Designing a binder against a RelE/ParE family toxin: a trial-by-trial notebook

The target is a type II toxin-antitoxin system toxin of the RelE/ParE family.

Target sequence: MSQIRYNNTTNWKIIYFSESVQQEILVMPAGFLARYLRYSDRMEVFGPDLGMPHTRAMGEGLFELRLKATEGIARVFYCTVDGKKIVVLHQFIKKTGKTPSREFETARRRMREVKKNANTQRT

Starting binder sequence: EPEVSYSPNLFPDGGDYFHLNLEVTDKENGKTYTVYLPIPHSDKPDASYLREILNSKRLKELARAVVEEEREEEEEEEEEDFDDEDDDE

Folding the sequences together gives this model.
Amino acid sequence: MSQIRYNNTTNWKIIYFSESVQQEILVMPAGFLARYLRYSDRMEVFGPDLGMPHTRAMGEGLFELRLKATEGIARVFYCTVDGKKIVVLHQFIKKTGKTPSREFETARRRMREVKKNANTQRT
Amino acid sequence: EPEVSYSPNLFPDGGDYFHLNLEVTDKENGKTYTVYLPIPHSDKPDASYLREILNSKRLKELARAVVEEEREEEEEEEEEDFDDEDDDE
């Protein structure tokens, strides 16, 4: 029963690396979007690490949300920054059983950019 | 396929942003769910973009997917595919 919400002033906030990333999430096939919305709502209450099989911690504050639906398999990469913020970095739909290395590179590059900007604002 | 009803609501959040939620009802058991769609937080929502995501066919597909997810959670007496390992490098 989840009628009572704990998402008060201490909840995590989900933001997006860019409007383009946000748009790509919103136009995903419905099965992926429904699962994304469910898990993102839980992350706002419980934080970035919901545990396997739904999320995987990748190290250095990088996380992977694993979406499995009738449309196939999708992945959403996100990271954390100070202030209880989760930054959605990149998503893709798996076409094969292997994750292309460029998808990891994109997510890691965007994470570094996000953390660099956060550190700059702190100084 | 679940029989559903749904209503989208758009409201301001006290600033220049809009919140969009979708209230979904599973007609078989009367349970309701609210999901929050992350829309771009620009000064104005892009009307053509919102029209794409607020398309009645797309909203119905989303509403059905939401109910299917919630029903799966209610029926999870068996773990489904929780050890899905990707081909890591």

Everything reported here, the structures and the effects of the mutations alike, was computed from predicted models of the interface and not measured.

Trial 1. The mutation was Glu69 to Val, in the binder's second helix. Glu69 lay against the target's Arg35 and formed salt bridges with the target's Arg35 and Arg38. The change is computed to be favorable, and Val69 entered the baseline. In the new model the binder sat somewhat differently on the target, and Val69 rested against the target's Ala34, Arg35 and Arg38, while the binder's Tyr49 lost its contact with the target's Leu26. A likely reason is that a nonpolar side chain suits Ala34 and the carbon-rich parts of the arginines.

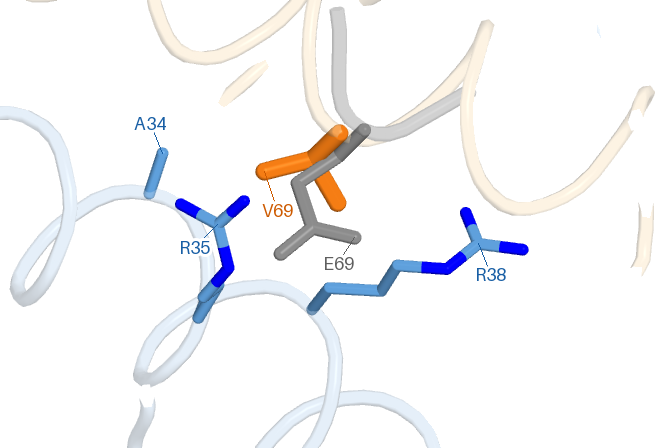
Close-up of Glu69 to Val, with the old side chain in gray, the new one in orange and the target's Ala34, Arg35 and Arg38 in blue. Throughout, dashed lines are the polar contacts of just the one model drawn; the discussion ignores those that don't recur across predictions.

Trial 2. The mutation was Val69 to Tyr, at the same helix position, where Val69 touched the target's Ala34, Arg35 and Arg38. It is predicted to be neutral, and the baseline kept Val69. Tyr69 hydrogen-bonded to the target's Tyr39 and Arg42 and lay against Arg35, Arg38 and Tyr39, but it no longer touched Ala34. The new polar contacts may simply have paid for the lost nonpolar one.

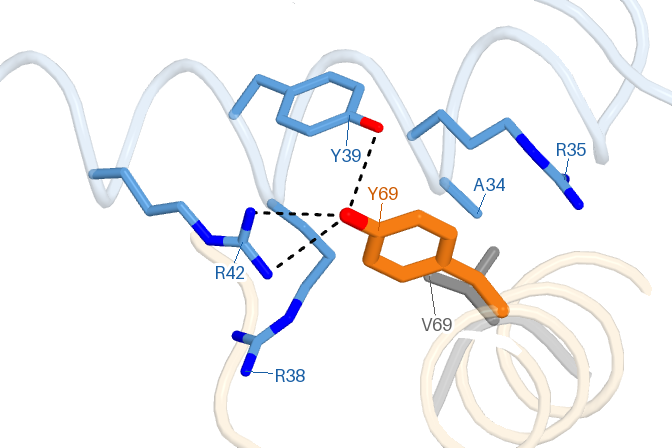
Close-up of Val69 to Tyr, with the target's Ala34, Arg35, Arg38, Tyr39 and Arg42.

Trial 3. Four mutations came together: Leu37 to Phe in the third strand, Ala65 to Val in the second helix, and Phe82 to Tyr and Asp84 to Gln in the C-terminal loop. Leu37 touched the target's Leu26 and Leu37, Ala65 sat on the target's Ala30, and the two loop residues had no steady contact. The set is predicted to be strongly deleterious, so the baseline stood. Phe37 kept its predecessor's contacts, and Val65 touched Gly31 and Ala34 as well as Ala30, while the binder's Val69 lost Ala34. The larger Val65 may have crowded the helix pairing, but the trial cannot separate the four.

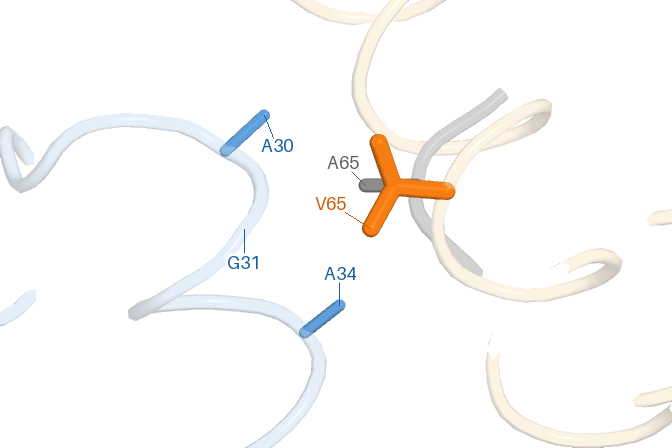
Close-up of Ala65 to Val, with the target's Ala30, Gly31 and Ala34.

Trial 4. The mutations were Thr32 to Phe and Pro40 to Gln in the third strand, Tyr49 to Asn in the first helix, and Val69 to Glu in the second. Thr32 touched nothing steadily; Pro40 met the target's Gln22 and Leu26, Tyr49 met Gln23, and Val69 met Ala34, Arg35 and Arg38. Together they are computed to make no real difference, and none was kept. The binder shifted on the target. Gln40 touched Ile15, its side chain hydrogen-bonded to the backbone of Tyr16 and its own backbone bonded to Gln22, while the binder's Tyr17 gained contacts around the target's Lys13, Ile14 and Ile15. Asn49 touched nothing, and Glu69 formed a salt bridge with Arg35. Gains near the strand may have offset losses on the helices.

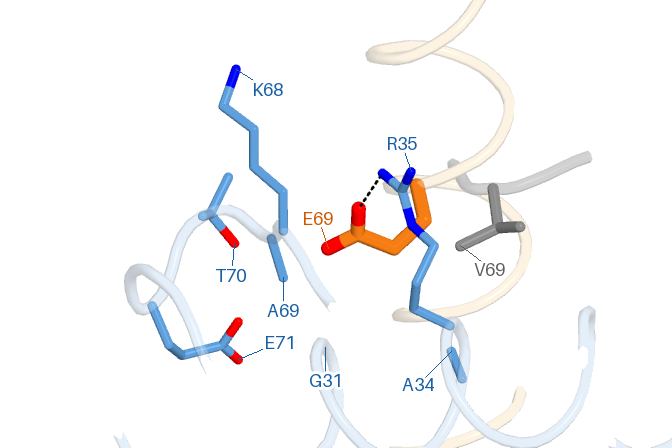
Close-up of Val69 to Glu, with target residues including Ala34 and Arg35.

Trial 5. The mutations were Ala65 to Val, Val69 to Ala and Glu72 to Asp in the second helix, and Asp86 to Gln in the C-terminal loop. Ala65 sat on the target's Ala30, Val69 on Ala34, Arg35 and Arg38; Glu72 had a salt bridge with Arg35, and Asp86 came only loosely near Lys94 and Gly97. This is a much poorer predicted binder, and the baseline was unchanged. The model no longer placed the binder reliably, so the new contacts cannot be read and no single mutation can be blamed.

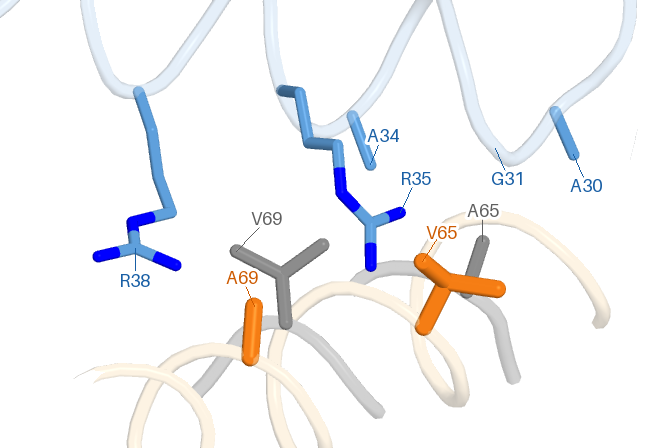
Close-up of Ala65 to Val and Val69 to Ala, with the target's Ala30, Gly31, Ala34, Arg35 and Arg38.

Trial 6. The mutation was Lys44 to Gly, in the loop after the third strand, where Lys44 had no steady contact with the target. A predicted gain followed, and Gly44 joined the baseline. Gly44 touched nothing either, and two contacts elsewhere disappeared: the binder's Val35 with the target's Leu37, and Pro40 with Leu26. The contacts do not explain the gain. Glycine's extra backbone freedom may have helped the loop, but that is a guess.

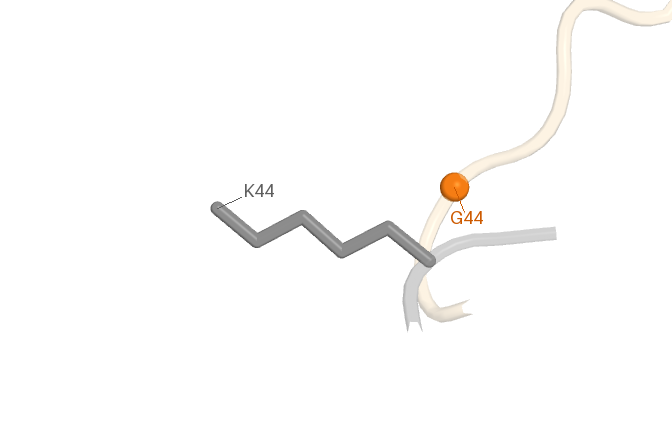
Close-up of Lys44 to Gly, where no target residue is close enough to be drawn.

Trial 7. The mutations were Tyr17 to Phe in the second strand, Leu37 to Met in the third, Glu52 to Asp in the first helix and Glu72 to Ser in the second. Tyr17 just reached the target's Gln22, Leu37 touched Leu26 and Leu37, Glu52 touched Val27, and Glu72 held a salt bridge with Arg35. As a group they are predicted to be tolerated, with no net benefit, and the baseline stayed put. Met37 also reached the target's Leu33, but Phe17 touched nothing, Asp52 and Ser72 kept only marginal contacts, and Val69 lost Ala34 and Arg38. Met's added nonpolar contact may have balanced the missing charge pair.

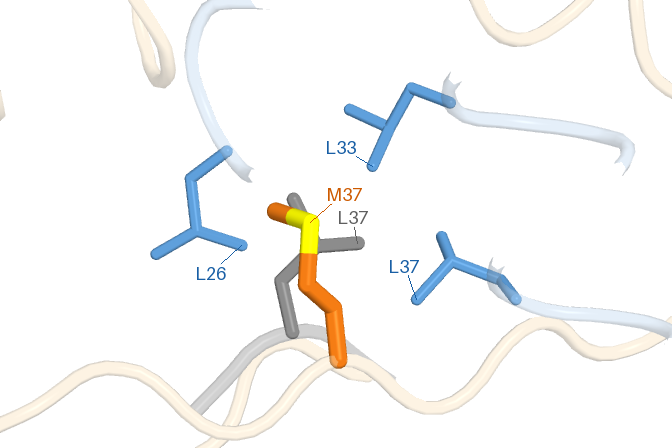
Close-up of Leu37 to Met, with the target's Leu26, Leu33 and Leu37.

Trial 8. The mutations were Tyr17 to Gln in the second strand and Pro40 to His in the third. Tyr17 had a marginal contact with the target's Gln22, and Pro40 rested against Glu19 and Gln22. The pair is computed to be neutral, and neither was carried forward. The binder shifted: Gln17 lost its contact, His40 only skimmed Glu19 and Gln22, and Val69 lost Ala34, while the backbone of the binder's Ser42 gained a hydrogen bond to Glu19. That new bond may have made up for the weaker contacts.

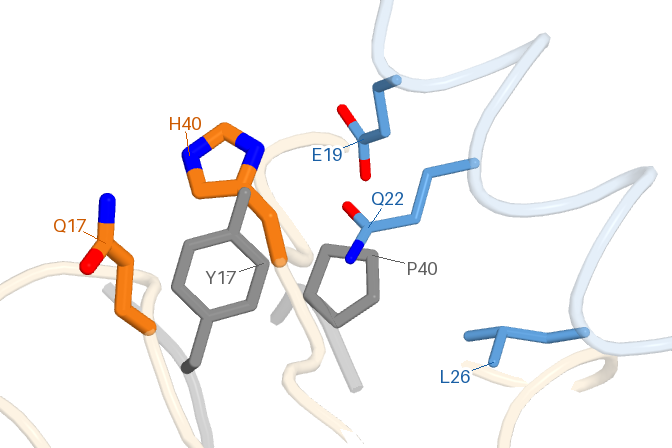
Close-up of Pro40 to His and Tyr17 to Gln, with the target's Glu19, Gln22 and Leu26.

Trial 9. The mutations were Pro38 to Lys in the third strand and Ile53 to Leu in the first helix. Pro38 made slight contact with the target's Gln22 and Leu26, and Ile53 sat against Leu26. The pair is predicted to be advantageous, and both became part of the baseline. The backbone of Lys38 hydrogen-bonded to Gln22, and Leu53 touched Val27 as well as Leu26. On the other side, Val69 lost Arg38, and the binder's Asp43 now lay near the like-charged Glu19. Leu53's wider nonpolar contact is a plausible contributor, though the two mutations were not separated.

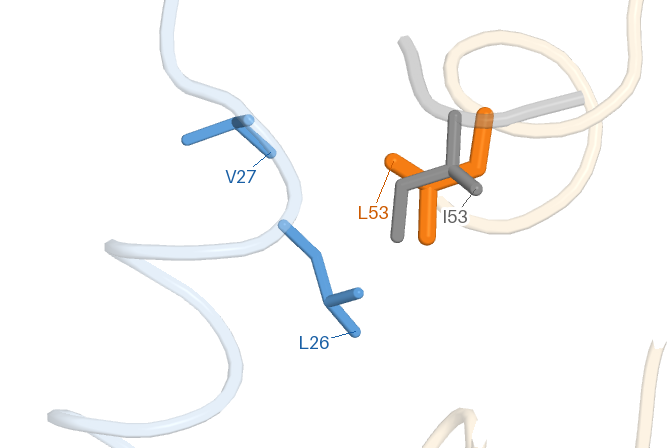
Close-up of Ile53 to Leu, with the target's Leu26 and Val27.

Trial 10. The mutations were Ser42 to Ala in the loop after the third strand, Leu53 to Gln in the first helix, and Asp86 to Gln and Glu89 to Asp in the C-terminal loop. Ser42 hydrogen-bonded to the target's Glu19, Leu53 touched Leu26 and Val27, Asp86 had a salt bridge with Lys94, and Glu89 had no steady contact. The set is computed to be unfavorable, and the baseline was retained. Ala42, Gln86 and Asp89 made no steady contact, and Gln53 held Leu26 and Val27 only weakly. New polar contacts from the binder's Glu85 to Arg75 and Asp87 to Thr99 did not compensate. A polar side chain probably fits poorly beside Leu26 and Val27, but the lost polar contacts may matter as much.

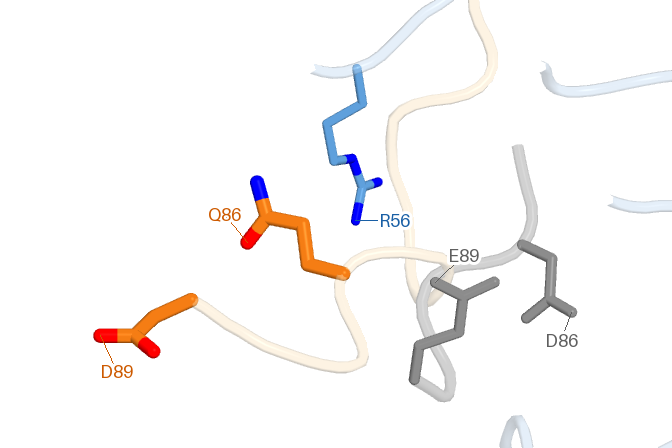
Close-up of Glu89 to Asp and Asp86 to Gln, with the old binder laid onto the new pose and the target's Arg56 drawn.

Trial 11. The mutation was Pro45 to Ile, in the loop leading to the first helix, where Pro45 had no steady contact. It is predicted to be neutral, leaving the baseline as it was. Ile45 did reach the target's Glu19 and Gln23, and Asp43 no longer sat close to Glu19. Both neighbors of Ile45 are polar, which may be why the added contact brought little.

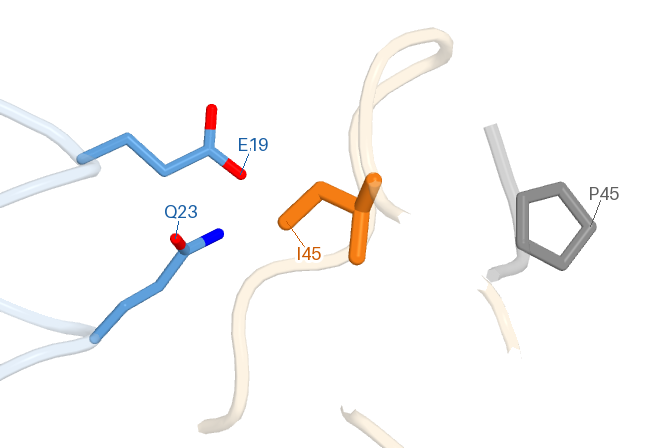
Close-up of Pro45 to Ile, with the old binder laid onto the new pose and the target's Glu19 and Gln23 drawn.

Trial 12. The mutation was Tyr36 to Ser, in the third strand, where Tyr36 only grazed the target's Leu37. No change in binding is predicted, and Tyr36 remained in the baseline. Ser36 grazed Leu37 in the same way. Val35 regained Leu37, Val69 regained Arg38, and Asp43 moved away from Glu19, yet none of this counted for much. The side chain at position 36 probably lies at the margin of the interface.

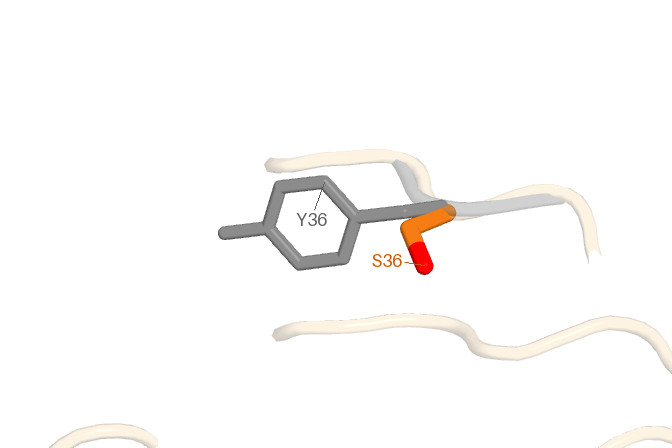
Close-up of Tyr36 to Ser, where no target residue is close enough to be drawn.

Trial 13. The mutation was Leu62 to Tyr, in the second helix, where Leu62 packed against the target's Leu33 and Ala34. It is predicted to be damaging, and the baseline kept Leu62. Tyr62 held both contacts and added Leu37, and Val69 touched Arg38 again, so the contacts alone do not account for the loss. The larger, partly polar ring may fit less comfortably in this nonpolar spot.

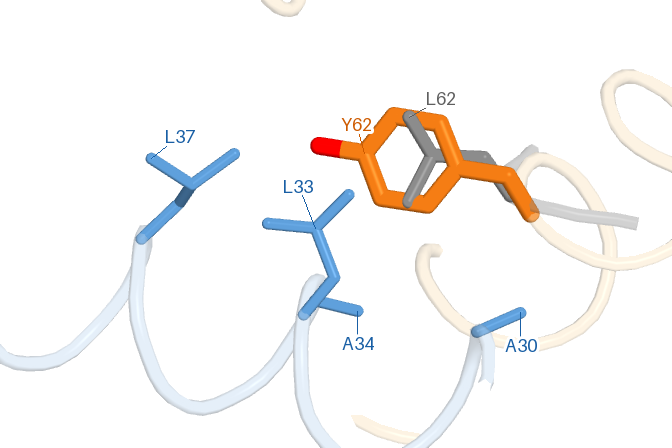
Close-up of Leu62 to Tyr, with the target's Ala30, Leu33, Ala34 and Leu37.

Trial 14. The mutation was Lys38 to Glu, in the third strand, where the backbone of Lys38 hydrogen-bonded to the target's Gln22. The reversed charge is computed to be neither better nor worse, and Lys38 stayed in the baseline. Glu38 kept the same backbone bond, while Val69 touched Arg38 and the binder's Glu89 touched Phe104. Since the contact runs through the backbone, the side chain's charge probably matters little here.

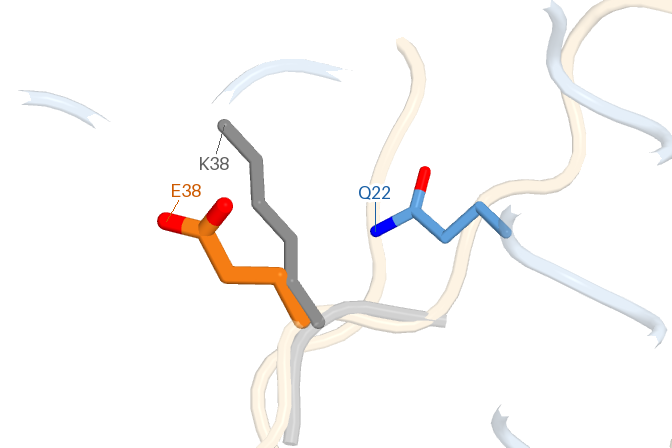
Close-up of Lys38 to Glu, with the target's Gln22.

Trial 15. The mutations were Tyr36 to Ser in the third strand and Glu70 to Met in the second helix. Tyr36 grazed the target's Leu37, and Glu70 formed a salt bridge with Arg38. The pair is predicted to be tolerated without a gain, and the baseline did not move. Ser36 behaved as in trial 12. Met70 gave up the salt bridge and touched Ile4 instead, Val69 met Arg38, and the binder's Glu73 lost a hydrogen bond to Tyr39. A new nonpolar contact may have stood in for the lost charge pair.

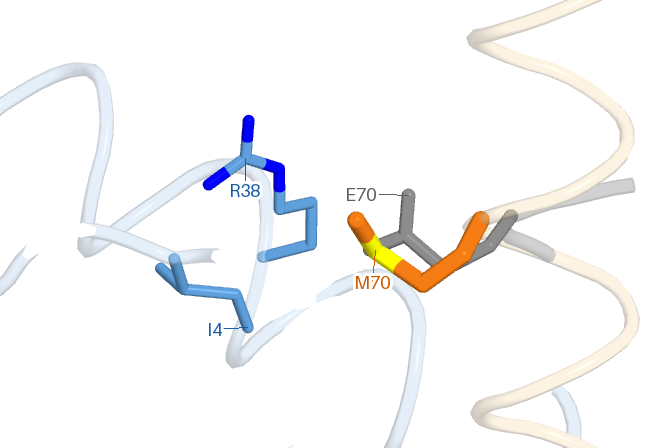
Close-up of Glu70 to Met, with the target's Ile4 and Arg38.

Trial 16. The mutations were Pro40 to Lys in the third strand, Asp43 to Pro and Pro45 to Ile in the following loop, and Leu54 to Phe in the first helix. Pro40 touched the target's Glu19 and Gln22, Asp43 sat near the like-charged Glu19, and Pro45 and Leu54 had no steady contact. The combination is a better predicted binder, and all four were adopted. The backbone of Lys40 bonded to Gln22, replacing the bond from Lys38. Ile45 touched Glu19, Gln22, Gln23 and Leu26, the backbone of Gly44 bonded to Glu19, and Phe54 came marginally near Leu26 and Leu33. Tyr49 lost Gln23. The fuller contact of the loop may explain the gain. Ile45 alone was neutral in trial 11, and Asp43 had moved off Glu19 in trials 11 and 12 without benefit, so neither change suffices as an explanation.

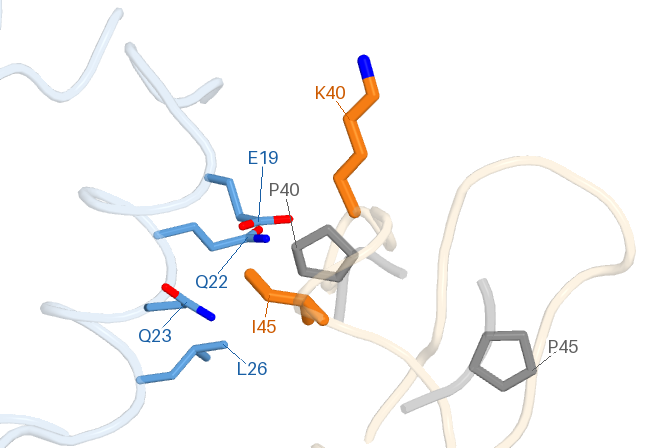
Close-up of Pro40 to Lys and Pro45 to Ile, with the old binder laid onto the new pose and the target's Glu19, Gln22, Gln23 and Leu26 drawn.

The design from trial 16 was the best overall, and it is predicted to bind far better than the starting design. It carries Lys38, Lys40, Pro43, Gly44, Ile45, Leu53, Phe54 and Val69.

Final binder sequence: EPEVSYSPNLFPDGGDYFHLNLEVTDKENGKTYTVYLKIKHSPGIDASYLRELFNSKRLKELARAVVEVEREEEEEEEEEDFDDEDDDE

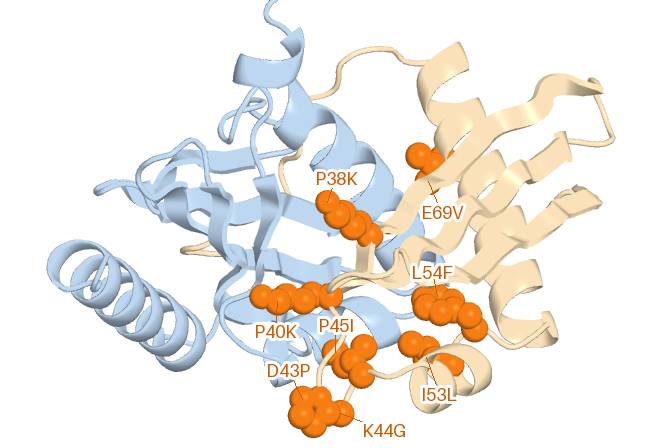
The whole final complex, with the target in pale blue, the binder in pale orange and the side chains that differ from the start as orange spheres.

What this target wants from a binder, as far as these predictions go, is a nonpolar helical face with charged residues around it. At position 62 they favor Leu over Tyr, against the target's Leu33 and Ala34. At position 53 they favor a nonpolar side chain, probably Leu, beside Leu26 and Val27; Gln appeared there only in a losing group. Position 65 is best left as a small Ala on Ala30, since Val featured in both of the heaviest predicted losses, though always with other mutations. At position 69, Val improved on Glu in the first trial, Tyr matched it, and Glu did no harm within a later group, so the preference is real in the models but not strict.

Acidic side chains at 70, 72 and 73 face the target's Arg35, Arg38 and Arg42, and acids in the C-terminal loop face Lys68, Arg56 and Arg75. They suit that positive surface, yet replacing Glu70 or Glu72 was tolerated in some groups, so no single pair looks essential. Arg58, which bonds to the backbone of Leu26 and Met28, was never varied and is sensibly kept.

Along the edge by Glu19 and Gln22, the predictions favor backbone hydrogen bonds from the third strand and its loop, with Gly at 44 and, in combination, Ile at 45. Side chains at 36 and 38 appear free to vary. The things to avoid are bulk at 62 and probably 65, a polar residue at 53, and changing several core positions at once, which hides the cause of any loss.